# Designing a minibinder against an Iodobacter periplasmic protein

The target is a periplasmic protein from Iodobacter, or possibly one domain of it.

Target sequence: MKLARLILVSSAFVFAMGTVSAADTPAIPALTGDALAAAVKGNLDNDLVLQKFNLKVKGKEADVTIEGSVDEGEQMARAGNVAEQVKGVRYVFNNIVPKN

Starting binder sequence: SALLRIHRGPKTEVQLAAWKLKKADTPATRREVRRIIRKYRAKLFAAADSPEEAKEALREAIQMGMSQFVPPEEIEAIKREFVDN

Computed backbone of the complex, before any changes:
């Protein structure tokens, strides 16, 4: 029921914008918002280097924002690369702060 | 689109280079920042529909990649060097 509604409900997300036709919505909707953020978060928490940092992820449409702290800039870059590889991610806002 | 792929990916490398520059401001770290920005400039101009679109994307990539680590006045100087020339 809810999965079938997601396939159809993309109309509700796009028709409110006026210039975007609701009929152009994909039949199988991509992850967005909180669901996309959760997928990115899962990938970060499964990463053997990054899991200890408990990084936080916010999602807005197909964009994600990563927040938290790491020890060095390479770990910040690693997190950005992990997020970019998650299916459906359009833009990664990497706000991680390296302590060193 | 080709631009979307490039715009999405290059920011991470800019951030790393900016962090290294903040950590140690040397001729080597300054060259690395320039190398990476020049690389993404070339990619954006090749992929964009117009020079104006490429410039806007490059300006955004520089701003978003460097803002955590580089002072605003230096970011603006870099934008002038790579976008406005």
């Amino acid at each position: 029921m809810k999965l079938a509604r997601l396939i159809l409900v993309s109309s509700a997300f796009v028709f409110a914008m006026g210039t975007v036709s609701a009929a152009d919505t994909p039949a199988i909707p991509a992850l967005t918002g909180d669901a996309l953020a959760a997928a990115v978060k899962g990938n970060l928490d499964n990463d053997l280097v990054l899991q200890k940092f408990n990084l936080k992820v916010k999602g807005k449409e197909a964009d994600v924002t990563i927040e938290g702290s790491v020890d060095e800039g390479e770990q910040m870059a690693r997190a950005g690369n992990v997020a970019e590889q998650v299916k459906g991610v359009r833009y990664v806002f990497n706000n991680i702060v390296p302590k060193n | 689109s080709a631009l979307l792929r490039i715009h999405r990916g290059p920011k991470t490398e800019v951030q790393l280079a900016a962090w290294k520059l903040k950590k140690a401001d040397t001729p080597a770290t300054r060259r690395e920042v320039r190398r990476i920005i020049r690389k993404y400039r070339a990619k954006l101009f090749a992929a964009a529909d117009s020079p104006e679109e490429a410039k806007e994307a490059l300006r955004e990539a520089i701003q978003m990649g460097m803002s955590q680590f580089v002072p605003p006045e230096e970011i603006e100087a870099i934008k002038r060097e790579f976008v406005d020339n």

Every structure and binding outcome here is a computed prediction, and none has been measured.

## The binder's first helix

Problem: The starting binder is the first template, and its K11 hydrogen-bonds to the backbone of target V92. Does K11S make it a less effective binder in the prediction?

Solution: No, it is predicted to be about equally effective, and the template stays. S11 makes no steady target contact, which suggests that the lysine's backbone bond contributes little in this setting.

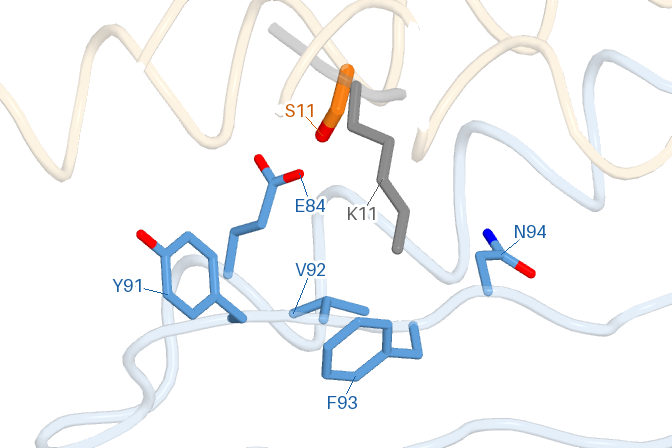
K11S is shown near target E84, Y91, V92, F93 and N94, with the old side chain gray, the new one orange and the target's residues blue. Here and below, any dashes link polar atoms that lie close in one sampled model; the discussion ignores those that don't recur across predictions.

Problem: Binder W19 rests against target E72, G73 and P98. Does the W19Y design retain less predicted affinity than the template?

Solution: Yes, it is predicted to retain less. Y19 still meets target G73 and P98 and adds hydrogen bonds to the backbones of G73 and N100, but loses E72. The new bonds apparently cannot replace tryptophan's broad ring.

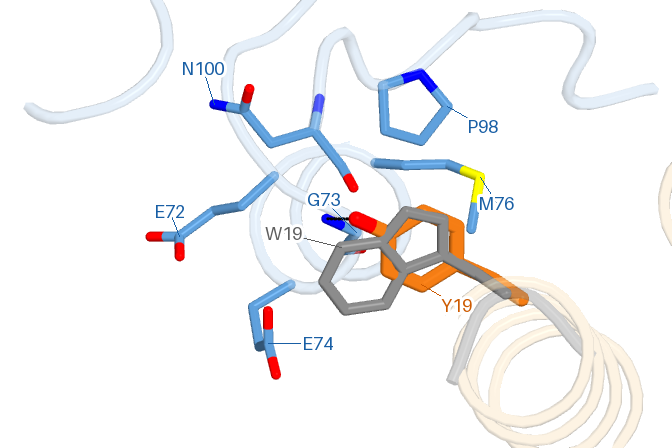
W19Y is shown with target E72, G73, E74, M76, P98 and N100.

Problem: Binder Q15 lies against target N94 and hydrogen-bonds to its backbone. Does Q15M push the computed affinity up or down?

Solution: Down, so glutamine stays. M15 touches target M76 and N94, but its side chain cannot donate a hydrogen bond. The target's strand backbone probably needs a polar partner here more than it needs hydrophobic contact.

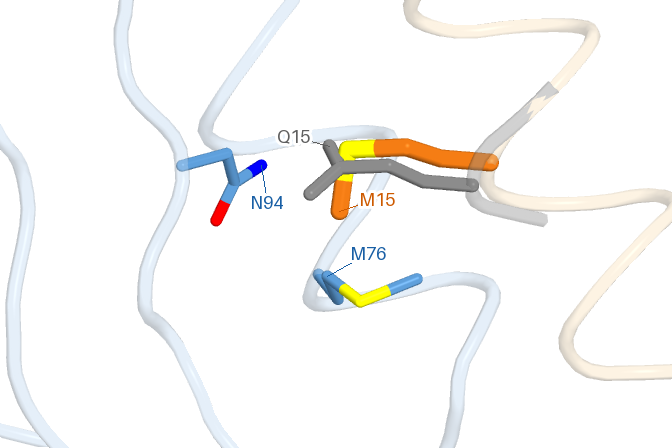
Q15M appears beside target M76 and N94.

Problem: Binder P10 sits in the first helix and has no steady contact with the target. How does P10M rate as a change to predicted binding?

Solution: Beneficial, and this design becomes the template. M10 has no steady target contact either, but other binder residues adjust: K11 gains a salt bridge to target E84, W19 reaches target N100, and E60 hydrogen-bonds to target Y91. Binder R8, T12 and L16 lose contacts with target R90, E84 and E74, respectively. Proline disrupts helical hydrogen bonding, so replacing it may let the helix settle better against the target.

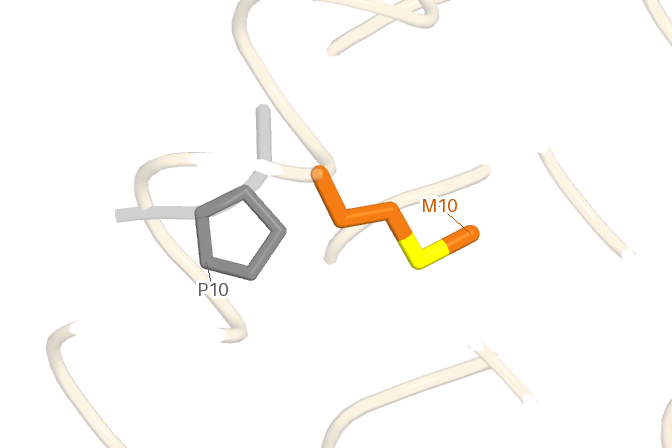
P10M is shown with no target residue close enough to draw.

## The second helix and the middle of the first

Problem: Binder L44, in the second helix, makes no lasting target contact. Is L44F expected to render the binder less effective?

Solution: Yes, far less effective in the prediction. F44 makes no lasting target contact either. The bonds from binder K11 to target E84 and from binder E60 to target Y91 disappear, while binder L16 and K20 engage target E74. The larger ring may disturb the packing among the binder's own helices.

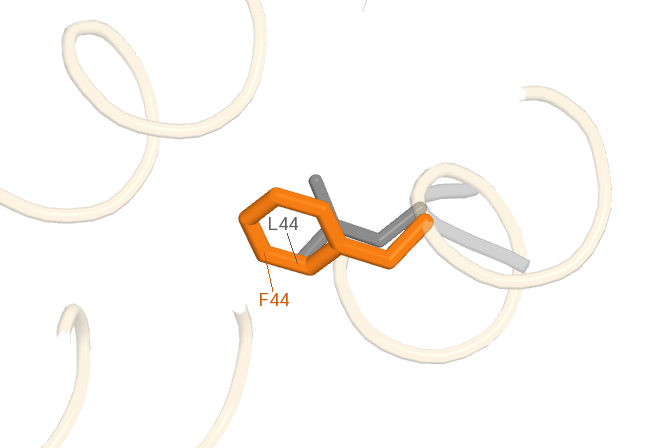
L44F is shown with no target residue within drawing range.

Problem: Binder L16, in the first helix, covers target G73 and A77. Does the L16G design keep less modelled affinity than the template?

Solution: Yes, it is predicted to keep far less. G16 only grazes target M76, binder W19 loses target E72 and G73, and binder E60 loses target Y91. The small residues on the target's helix probably leave room that leucine fills. Glycine offers nothing to fill it and also tends to destabilize helices.

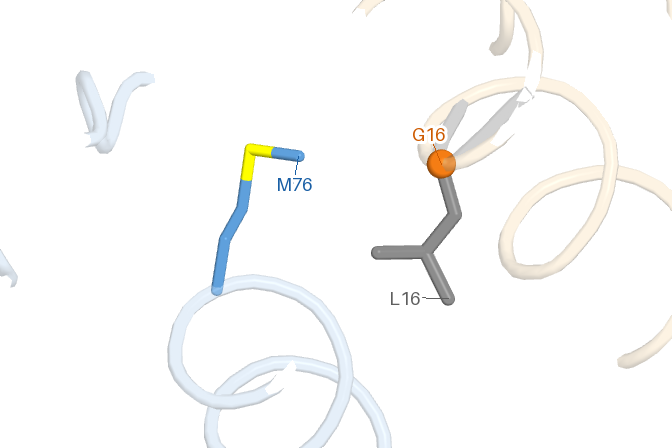
L16G appears near target M76, with the old binder laid onto the new pose.

Problem: In the template carrying P10M, binder W19 contacts target E72, G73, P98 and N100. Does W19Y move the predicted affinity up or down here?

Solution: Down, by a large margin. Y19 touches target G73, P98 and N100 and bonds to the N100 backbone. Binder R8 replaces K11 in the salt bridge to target E84, and binder L16 and K20 pick up target E74. Again, an added hydrogen bond seems a poor exchange for ring area.

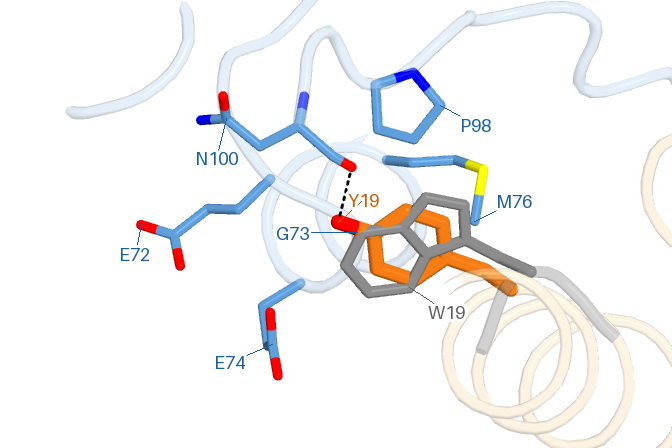
W19Y is drawn among target E72, G73, E74, M76, P98 and N100.

Problem: Binder W19 still spans target E72, G73, P98 and N100 in the template. How does W19Q rate for computed binding?

Solution: Harmful, so tryptophan stays. Q19 keeps contact with target P98 and bonds to the N100 backbone, but leaves E72 and G73. A flexible amide probably covers this surface less well than a flat aromatic ring.

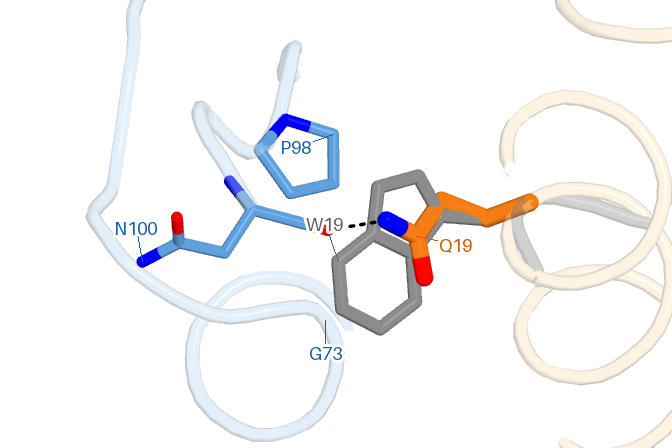
W19Q is shown with target G73, P98 and N100, with the old binder superimposed on the new pose.

## The third helix and the loop after it

Problem: Binder M64, in the third helix, nestles against target Y91 and F93. Does M64I leave the binder less effective, as modelled?

Solution: Yes, it is predicted to be less effective. I64 merely brushes target F93. Binder K11 loses its bonds to target E84 and V92, while binder L16 and K20 gain target E74. Methionine's long, flexible chain probably reaches the two aromatic rings in a way that the shorter, branched isoleucine cannot.

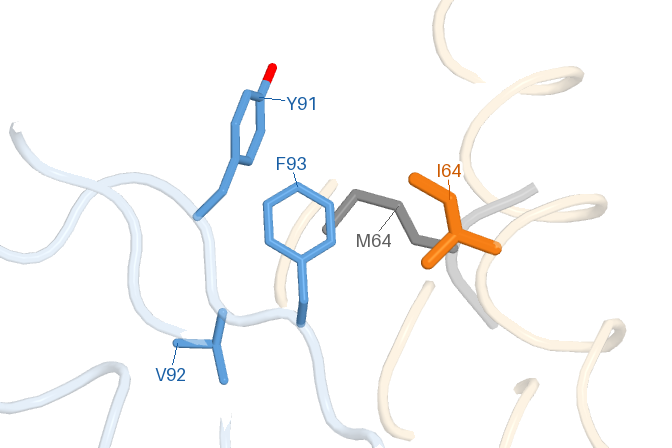
M64I appears beside target Y91, V92 and F93.

Problem: Binder E60, on the same helix, hydrogen-bonds to target Y91. Does the E60V design hold less predicted affinity than the template?

Solution: Yes, far less. V60 has no steady target contact and the binder shifts its position, with its K11 losing the bridge to target E84 and its L16 and K20 meeting target E74. The missing hydrogen bond may contribute, as may valine's poor fit in helices.

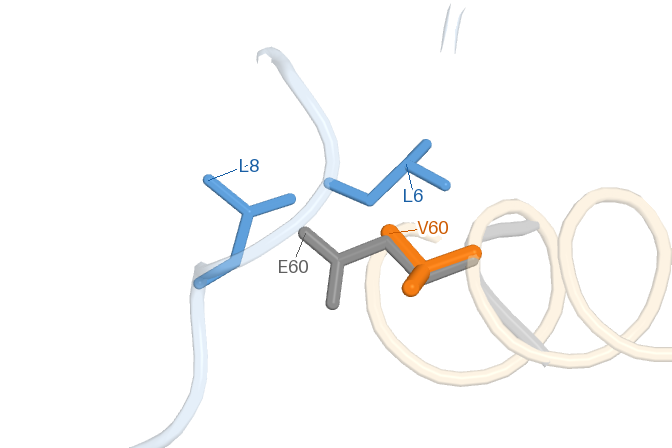
E60V is shown with target L6 and L8, with the old binder overlaid on the new pose.

Problem: Binder F69, in a loop, sits against target M76 and P98. Would F69W raise or lower the expected affinity?

Solution: It lowers the expected affinity sharply. W69 keeps target P98 but loses M76, and binder W19 loses target E72. This site seems to suit a single ring, with the bulkier tryptophan unable to meet both partners.

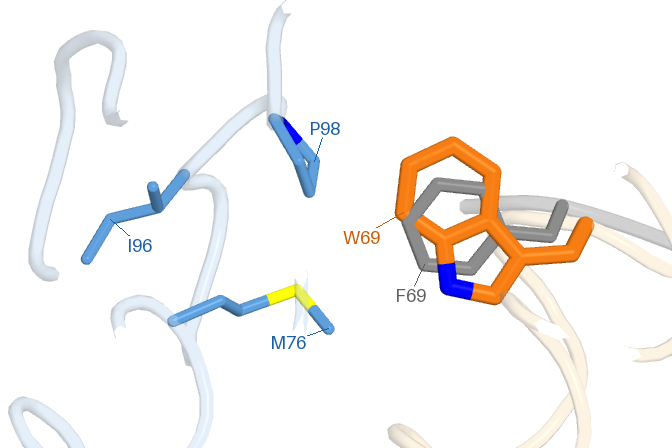
F69W is drawn with target M76, I96 and P98.

## The two ends of the first helix

Problem: Binder R8 leans on target E84 and hydrogen-bonds to the backbones of target E84 and V89. How does R8D rate as a change to predicted binding?

Solution: Harmful. D8 still touches target E84, but loses the backbone bonds and brings two negative charges together. These costs likely outweigh the new hydrogen bond from binder Q15 to target N94 and the new contacts of binder L16 and K20 with target E74.

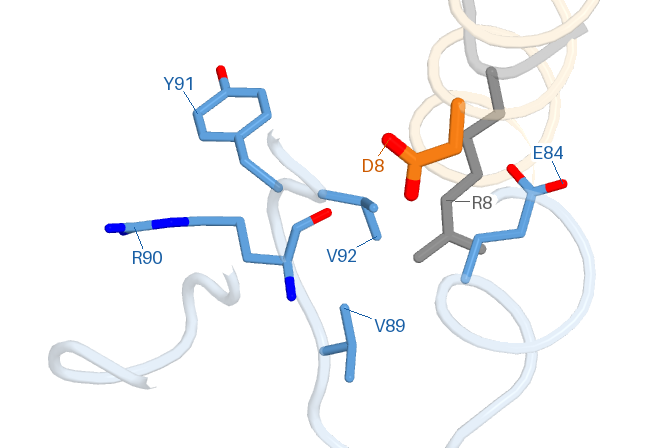
R8D appears with target E84, V89, R90, Y91 and V92.

Problem: Binder K23 lies along target N100 and bonds to its backbone. Is K23L predicted to make binding less effective?

Solution: Yes, far less effective. L23 still touches target N100 but cannot form the bond. Binder L16 trades target A77 for E74, which also pairs with binder K20. N100 ends the target chain shown, and a long, positively charged side chain may suit that terminus better than a hydrophobic one.

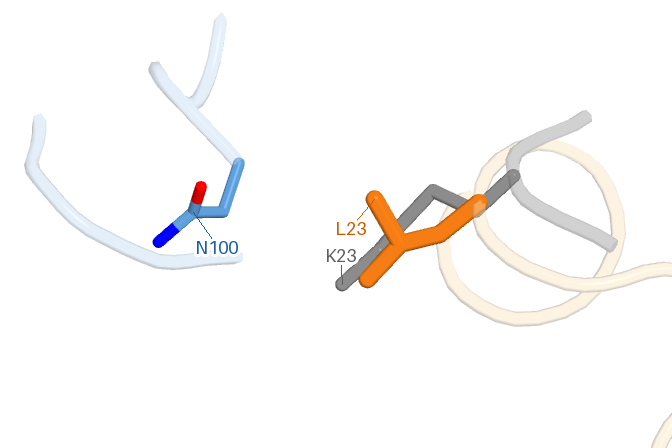
K23L is shown next to target N100.

Problem: K23H replaces the same binder lysine, the partner of target N100. Does this design retain less computed affinity than the template?

Solution: Yes, it is computed to retain far less. H23 preserves both the contact and the backbone bond with target N100. Binder T12, L16 and W19 gain interactions with target E84, E74 and N100, respectively, while binder K11 loses its salt bridge. A hydrogen bond alone thus seems insufficient, and lysine's charge or reach may be what both replacements lack.

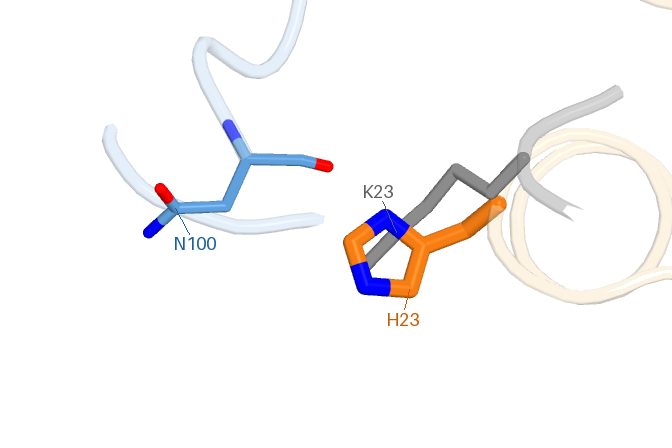
K23H is shown next to target N100.

Problem: Binder W19 lies across target E72, G73, P98 and N100. Does W19T send the modelled affinity up or down?

Solution: Down. T19 only skims target M76 and P98, and binder T12, K23 and E60 lose contacts with target A77, N100 and Y91, respectively. Tyrosine, glutamine and threonine all offer less surface than tryptophan, which plausibly explains their losses, although size does not explain how large each loss is.

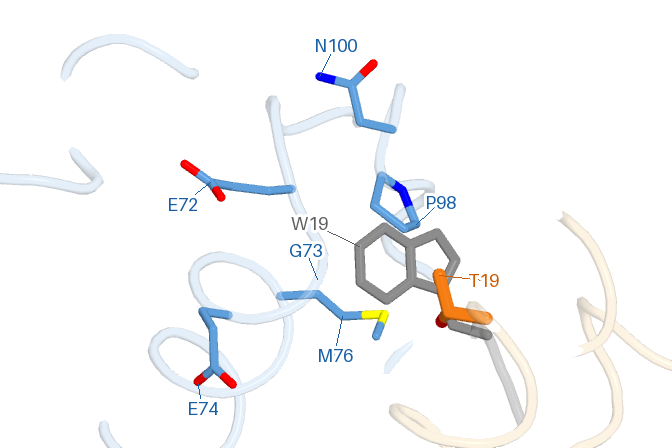
W19T is drawn among target E72, G73, E74, M76, P98 and N100.

Problem: Binder K20 makes only glancing contact with target E74. How does K20E rate as a change to predicted binding?

Solution: Strongly beneficial, and this design becomes the template, carrying P10M+K20E. E20 has no steady target contact, and binder W19 loses target E72 and G73, so the contacts do not explain the gain. Glutamate might stabilize the helix by pairing with binder K23, one turn away. It also rules out the salt bridge from binder K20 to target E74 seen in several poorer designs, though nothing shows that this bridge causes their losses.

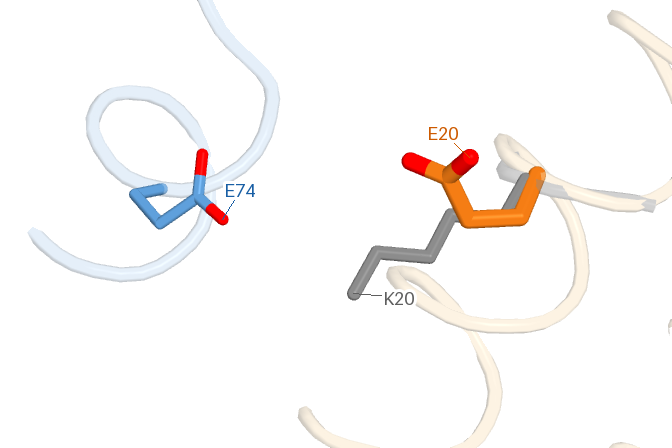
K20E appears near target E74.

Problem: Binder H7 rests on target Y91. Does H7Y render the new template less effective in the prediction?

Solution: Yes, it is predicted to bind less well, and histidine stays. Y7 scarcely meets target Y91, although binder T12 gains a hydrogen bond to target N81. The larger ring probably cannot take up histidine's position against the target's tyrosine.

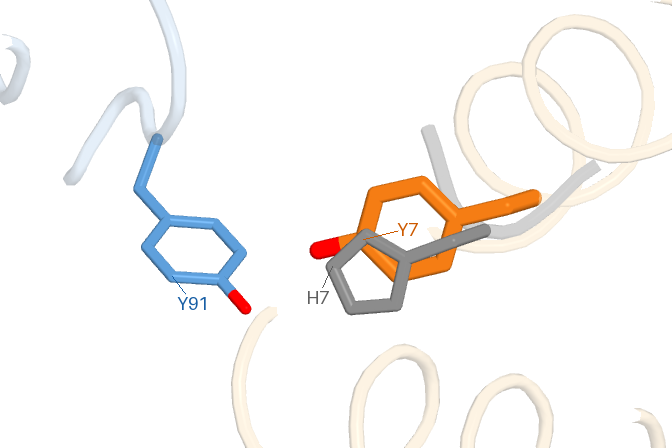
H7Y is shown beside target Y91.

## The interface as a whole

The best design is P10M+K20E, which is predicted to bind far better than the starting binder and has a confidently modelled interface.

Final binder sequence: SALLRIHRGMKTEVQLAAWELKKADTPATRREVRRIIRKYRAKLFAAADSPEEAKEALREAIQMGMSQFVPPEEIEAIKREFVDN

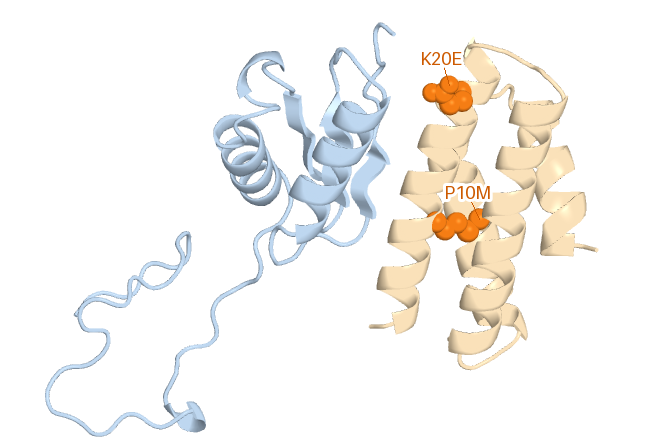
The whole final complex shows the target in pale blue and the binder in pale orange, with the side chains changed by P10M+K20E as orange spheres.

The predictions favor a binder whose first helix offers polar side chains to the target's backbone. In the best design, binder R8 bonds to target E84, V89 and R90, binder Q15 to target N94, and binder K23 to target N100. Long, positive side chains are preferred at positions 8 and 23, and an amide at 15. Binder K11 bonds to target V92 and E84, although serine does about as well in the starting binder, where that salt bridge is absent.

Around these bonds, the predictions favor closely fitted packing. Binder L16 covers target G73 and A77, the broad ring of binder W19 meets target P98 and N100, and binder F69 touches both target M76 and P98. Flexible binder M64 reaches target Y91 and F93, with the compact ring of binder H7 also on target Y91. Glutamate is preferred to valine at binder position 60, even though its bond to target Y91 is not a constant feature.

The predictions argue against shrinking binder L16 or W19, enlarging its H7, L44 or F69, putting isoleucine at position 64, or placing an acid at position 8 beside target E84. Both predicted gains come from residues with no steady target contact. The favored approach is therefore to preserve the contacting side chains and tune the helix that carries them, with methionine in place of proline at position 10 and glutamate in place of lysine at position 20.